The target is the PTS HPr component phosphorylation site from Roseburia.

Target sequence: MNNRWKIVEYYIYTRTKQEDFVLKQVEVLIDAPEKAKKLCHILSGHKGAFDLAKGRYIVDGKSIIGVCTMDLSKPLTLTIHEEDDTVMEEIREFVVKGR

Starting minibinder sequence: SKKLTAKARLAFILAIILDDDDLSIEEKKKILNDIYKYVGSKNPKENIKKLLKKYGYPGIDVDLLLKFVKYFDSKEELEEFFKEIFDIAIKLSQ

Folding the sequences together gives this model.
């Protein structure tokens, strides 16, 4: 569980020497249809890549159909593959403990 | 770069499996080898979905996985990538 991020970070660092390439992971709660729709809309407005994951589940954060296959009643881990910090302000309302 | 980002996202999908304490090293290796094999098969999506469901990963988005695979220039590059991610996972588990 706790090594999955280290595996990705190791791979990326050896390729780019850029430790900040995959640096942002936040916990989000989107436990209503309007929250899920709004998050997907926000993420889709950015050129970067975003994955939502929990345990053994992972979907594209820009895909509303994919997101709706997740158990939305519980916090999900959002991985942000974008250096631009503006997305963090836009999604703040969804962010929960574990920042 | 889009290619490096796709590789990172594929690496994370593989890492979900490789960081699973309920799987033996041999099972992790077999699952990755089977995924790689099925990417080149006639029905990759269906074969990979059945494989992942069998091992308890019905929530890994196979369309997403196959999207990232398209960024690899050859089967050899993809095979080398799978071996590299597996080796990293084993190294970090020690």
């Amino acid at each position: 569980m706790n090594n999955r991020w280290k595996i990705v970070e190791y791979y990326i660092y050896t390729r780019t020497k850029q430790e900040d390439f995959v640096l942002k992971q936040v916990e989000v709660l989107i436990d209503a249809p309007e929250k899920a729709k709004k998050l997907c809309h926000i993420l889709s407005g950015h050129k970067g890549a975003f994955d939502l994951a929990k345990g053994r589940y992972i979907v594209d954060g820009k895909s509303i159909i994919g997101v709706c296959t997740m158990d939305l009643s519980k916090p999900l881990t959002l991985t942000i593959h974008e250096e631009d910090d503006t997305v963090m302000e836009e999604i703040r309302e969804f962010v929960v403990k574990g920042r | 770069s889009k290619k490096l980002t796709a590789k990172a996202r594929l690496a994370f999908i593989l890492a979900i499996i490789l960081d699973d304490d309920d799987l033996s090293i041999e099972e992790k290796k077999k699952i990755l080898n089977d995924i790689y094999k099925y990417v080149g098969s006639k029905n990759p999506k269906e074969n990979i979905k059945k494989l992942l469901k069998k091992y308890g990963y019905p929530g890994i988005d196979v369309d997403l996985l196959l999207k990232f695979v398209k960024y690899f220039d050859s089967k050899e590059e993809l095979e080398e990538f799978f071996k590299e991610i597996f080796d990293i996972a084993i190294k970090l588990s020690q």

All structures and binding effects described here are predicted by computation rather than measured in a laboratory.

## Mutant 1

Problem: Binder A8 touches target I12, binder I16 touches target R4, R56 and I58, and binder A89 touches target I7. What do A8->K, I16->T and A89->K do together?

Solution: The mutant ranks far worse, so the starting design remains the current lead. No reliable complex emerges, and this mutant alone cannot show which mutation is responsible.

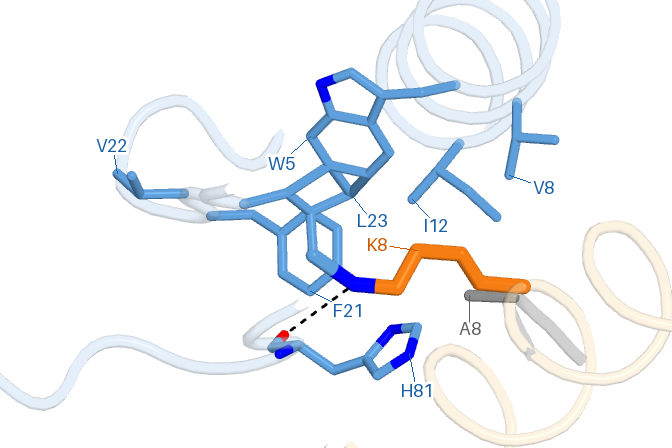
A8->K near target V8, I12 and H81, with the old side chain gray, the new one orange and target residues blue. Dashes in these pictures mark polar contacts in a single prediction; the text goes by what most predictions agree on, which may be fewer bonds.

## Mutant 2

Problem: In binder helix 1, L4 meets target I12, T16 and F21, A15 meets target R4 and I7, and D19 touches target M1, N3 and R4, hydrogen-bonding to the N3 backbone. How do L4->F, A15->I and D19->I fare?

Solution: Together they are expected to hurt and are dropped. The binder cannot be placed with confidence. Added bulk or the loss of aspartate's hydrogen bond could be the cause.

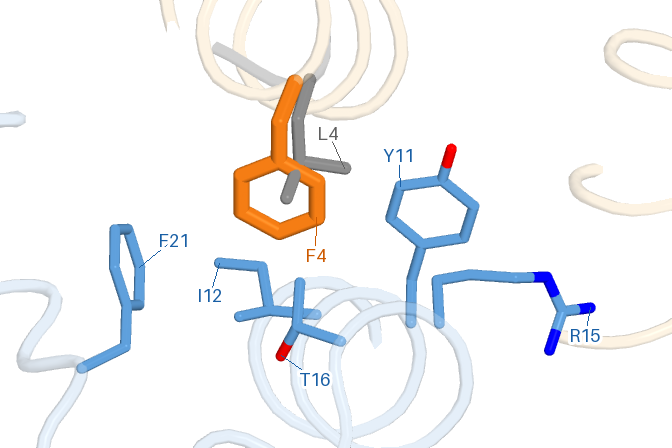
L4->F near target I12, T16 and F21.

## Mutant 3

Problem: Binder A11, in helix 1, only grazes target V8. What does A11->V do?

Solution: The ranking barely moves, and alanine stays. Valine reaches target I7, V8 and Y11, while binder L64 loses target V59. Extra nonpolar contact need not bring a gain.

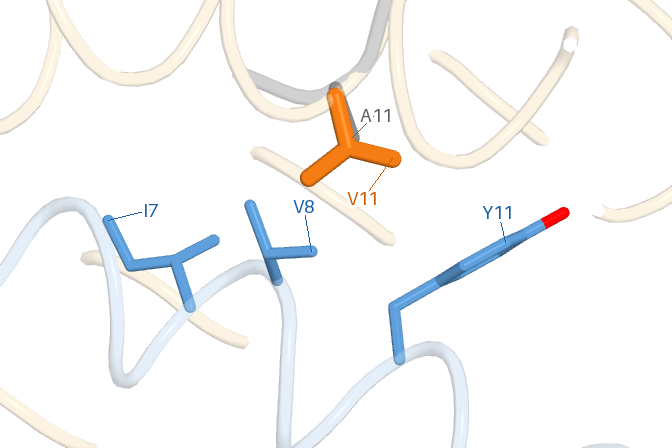
A11->V beside target I7, V8 and Y11.

## Mutant 4

Problem: Binder loop residue I60 rests against target I58. What follows from I60->V?

Solution: It is computed to be neutral and is not kept. Valine, one carbon smaller, still meets target I58 and seems to do the same job.

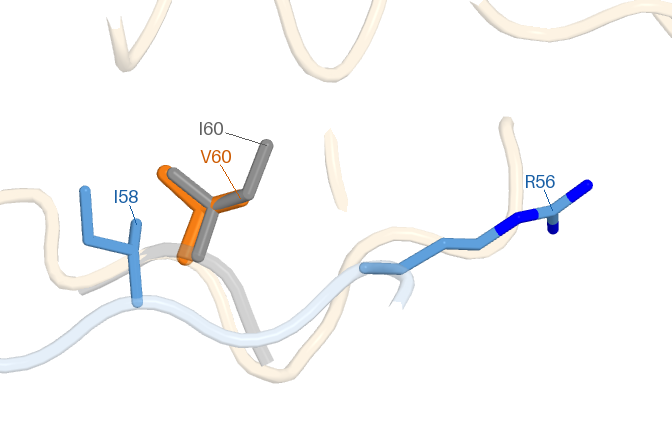
I60->V beside target R56 and I58.

## Mutant 5

Problem: Binder I16, in helix 1, lies among target R4, R56 and I58. How does I16->Y rank?

Solution: It ranks worse, so isoleucine stays. There is no trustworthy bound structure, but the long aromatic side chain may fit poorly between those residues.

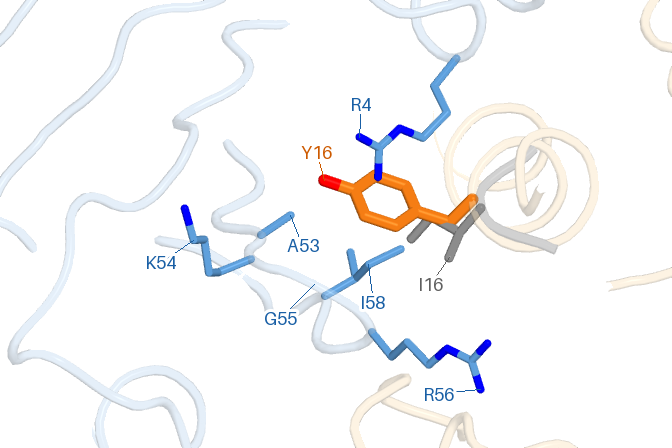
I16->Y near target R4, R56 and I58.

## Mutant 6

Problem: Binder loop residue P58 brushes target Y57. What is the effect of P58->Y?

Solution: Predicted binding is essentially unchanged, and proline stays. The new tyrosine also only skims target Y57, so the two rings apparently gain little from being neighbors.

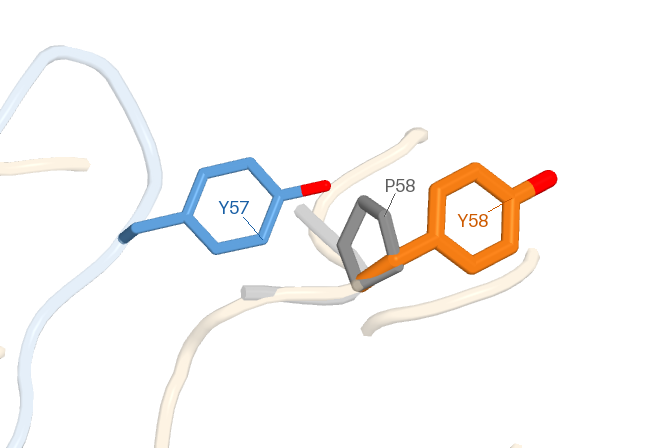
P58->Y beside target Y57.

## Mutant 7

Problem: Binder loop residue D61 shares a backbone hydrogen bond with target I58. In binder helix 5, I85 touches target Y11, and I88 touches target I7, Y10 and Y11. What happens with D61->I, I85->F and I88->A?

Solution: The set is predicted to diminish binding and is discarded. Its placement on the target is uncertain. Alanine may give up packing or phenylalanine may crowd the site, but the effects cannot be separated.

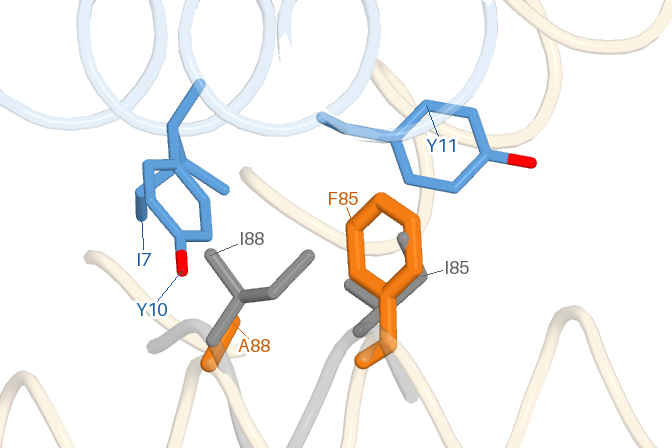
I88->A and I85->F near target I7, Y10 and Y11.

## Mutant 8

Problem: Binder A8, in helix 1, contacts target I12. How does A8->K fare alone?

Solution: It ranks better and becomes the current lead. Lysine keeps target I12, adds target V8 and hydrogen-bonds to the backbone of target H81. Its nonpolar stem and charged tip probably suit a hydrophobic patch with a polar edge. Elsewhere, binder E84 gains a hydrogen bond to target T14, while binder L4 loses target T16 and F21.

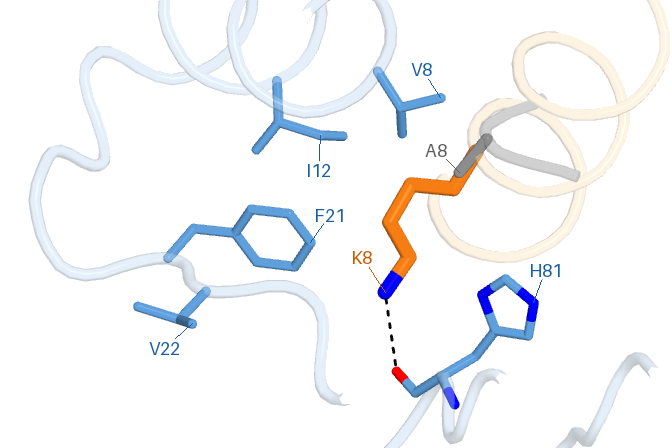
A8->K among target V8, I12 and H81.

## Mutant 9

Problem: The binder's own Y57, in a loop, leans on target R56. What does Y57->F do?

Solution: The mutation is expected to help and is carried forward. Phenylalanine still lies against target R56, suggesting that the ring suffices. The contacts do not explain why removing the hydroxyl is favorable.

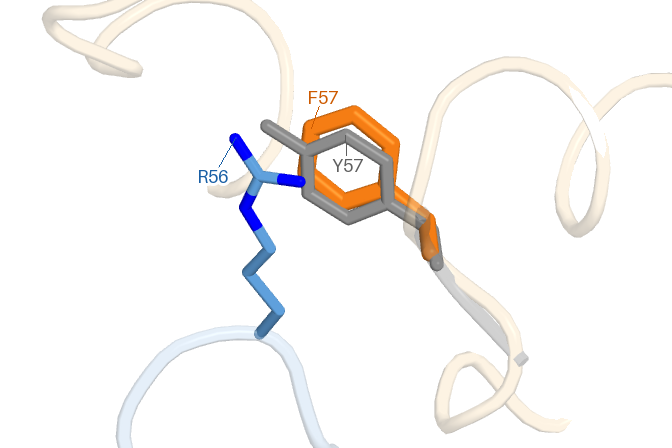
Binder Y57->F beside target R56.

## Mutant 10

Problem: Binder A89, in helix 5, sits against target I7. What happens with A89->K alone?

Solution: It is computed to be strongly unfavorable and is rejected. No dependable complex is predicted. A long, charged side chain probably cannot fit against this nonpolar residue, which may also help explain mutant 1.

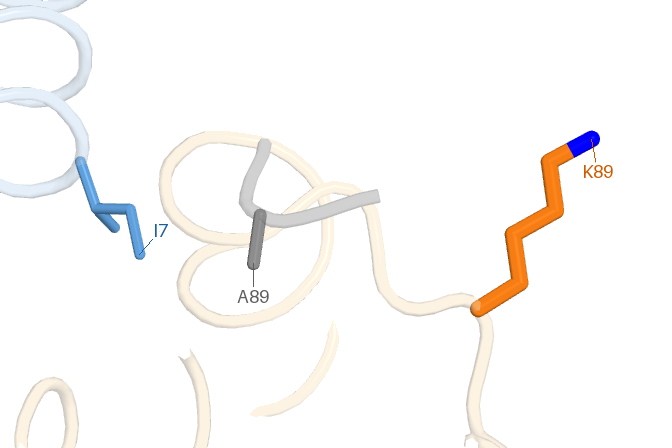
A89->K near target I7, with the mutant laid onto the earlier design's pose.

## Mutant 11

Problem: Binder F12, in helix 1, now touches target W5, V8, L23, D51, I58 and T79. How does F12->V fare?

Solution: It is predicted to boost binding and joins the current lead. Valine retains target W5, V8 and I58. Binder R9 and L92 gain hydrogen bonds to target F50 and N3, respectively, although a few other contacts go. The smaller hydrophobic side chain may let the helix settle more comfortably.

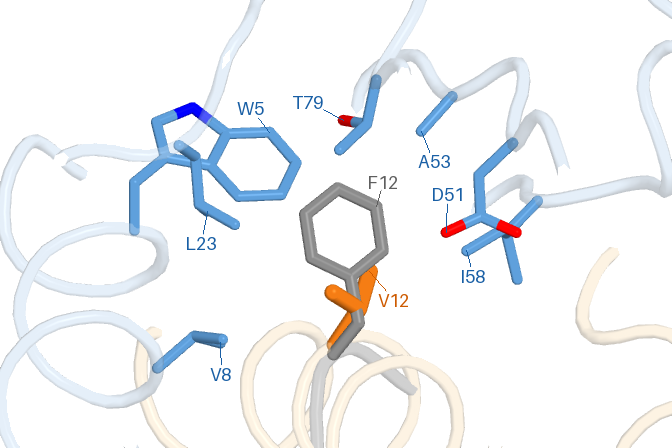
F12->V among target W5, V8, L23 and I58.

## Mutant 12

Problem: With V12 in the binder, A89 still touches target I7. What does A89->K do in this setting?

Solution: Again it ranks far worse, and alanine stays. Lysine finds no lasting partner, and binder K8, A15 and D19 each lose contact with part of the target. This suggests that the disturbance spreads to helix 1.

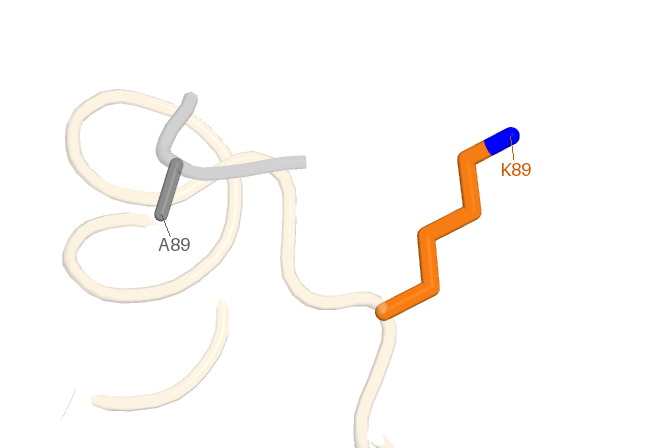
A89->K, with the old binder laid onto the new pose and no target residue close enough to draw.

## Mutant 13

Problem: Binder A15, in helix 1, meets target R4 and I7. What follows from A15->T?

Solution: The mutant ranks about level with the current lead and is not adopted. Binder T15 and I16 pick up target W5, but binder D19 loses hydrogen bonds to the backbone of target N3 and R4. These changes may cancel.

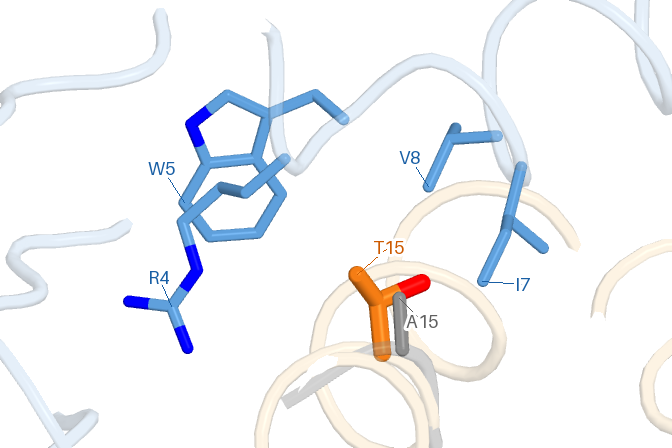
A15->T near target R4, W5 and I7.

## Mutant 14

Problem: Binder loop residue G59 forms a backbone-to-backbone hydrogen bond with target I58. How does G59->N rank?

Solution: It ranks far worse, so glycine stays. Asparagine touches and hydrogen-bonds to target Y57, but binder positions 59 and 61 both lose their backbone bonds to target I58. Glycine probably allows the loop shape needed to pair with this strand.

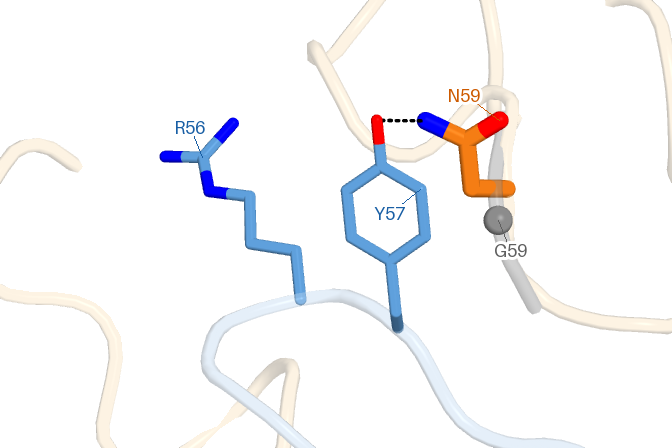
G59->N beside target R56 and Y57.

## Mutant 15

Problem: Binder I85, in helix 5, rests on target Y11. What is the effect of I85->W?

Solution: It is expected to hurt greatly and is dropped. Tryptophan reaches target I7 as well as Y11, but binder I88 loses target I7, and binder E84 loses its hydrogen bond to target T14. The large ring likely displaces its neighbors.

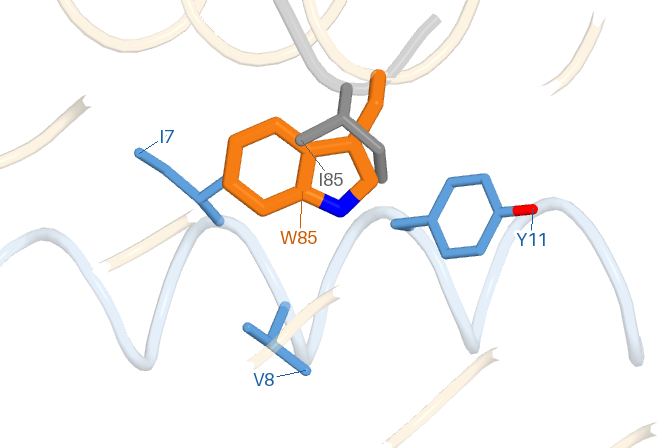
I85->W near target I7, V8 and Y11.

## Mutant 16

Problem: In binder helix 1, T5 touches target H81, and A15 touches target R4 and I7. Binder F68, in helix 4, has no stable target contact. What do T5->E, A15->T and F68->P do together?

Solution: The combination is computed to be favorable and is kept. Glutamate hydrogen-bonds to target H81, threonine meets target W5, and proline has no steady partner. Binder L4 gains target I12 and R15, while binder R9 loses its salt bridges to target D51 and D60. Helix 1 may have shifted, but no single mutation can take the credit, and A15->T alone is neutral.

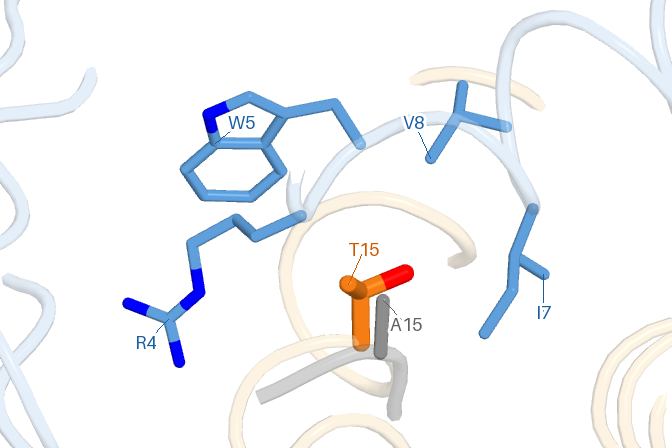
A15->T beside target R4, W5, I7 and V8.

## The resulting design

Mutant 16 is the overall best. It ranks far better than the start, has a confidently predicted interface, and carries T5->E, A8->K, F12->V, A15->T, Y57->F and F68->P.

Final sequence: SKKLEAKKRLAVILTIILDDDDLSIEEKKKILNDIYKYVGSKNPKENIKKLLKKYGFPGIDVDLLLKPVKYFDSKEELEEFFKEIFDIAIKLSQ

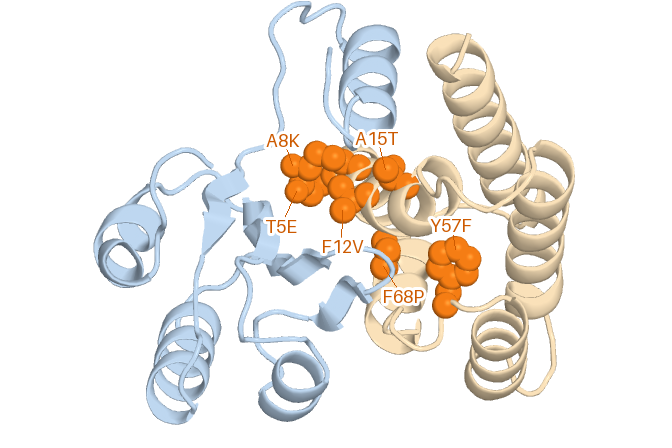
The final complex, with the target pale blue, the binder pale orange and side chains that differ from the start as orange spheres.

## What this target wants

In binder helix 1, the predictions favor compact hydrophobic residues, V12 and I16, against the patch formed by target W5, V8 and I58. Aromatic rings rank worse at both positions. At binder position 8, they favor a lysine that reaches from target I12 to H81.

In the binder loop, they favor phenylalanine at 57 against target R56, and glycine at 59, whose backbone joins that of D61 in pairing with target I58. Either isoleucine or valine serves at binder position 60.

In binder helix 5, they favor keeping I85, I88 and the small A89 against target I7, Y10 and Y11, although I88 is never changed alone. The clearest things to avoid in the binder are lysine at 89, tryptophan at 85, and trading the loop's backbone pairing for a side-chain contact.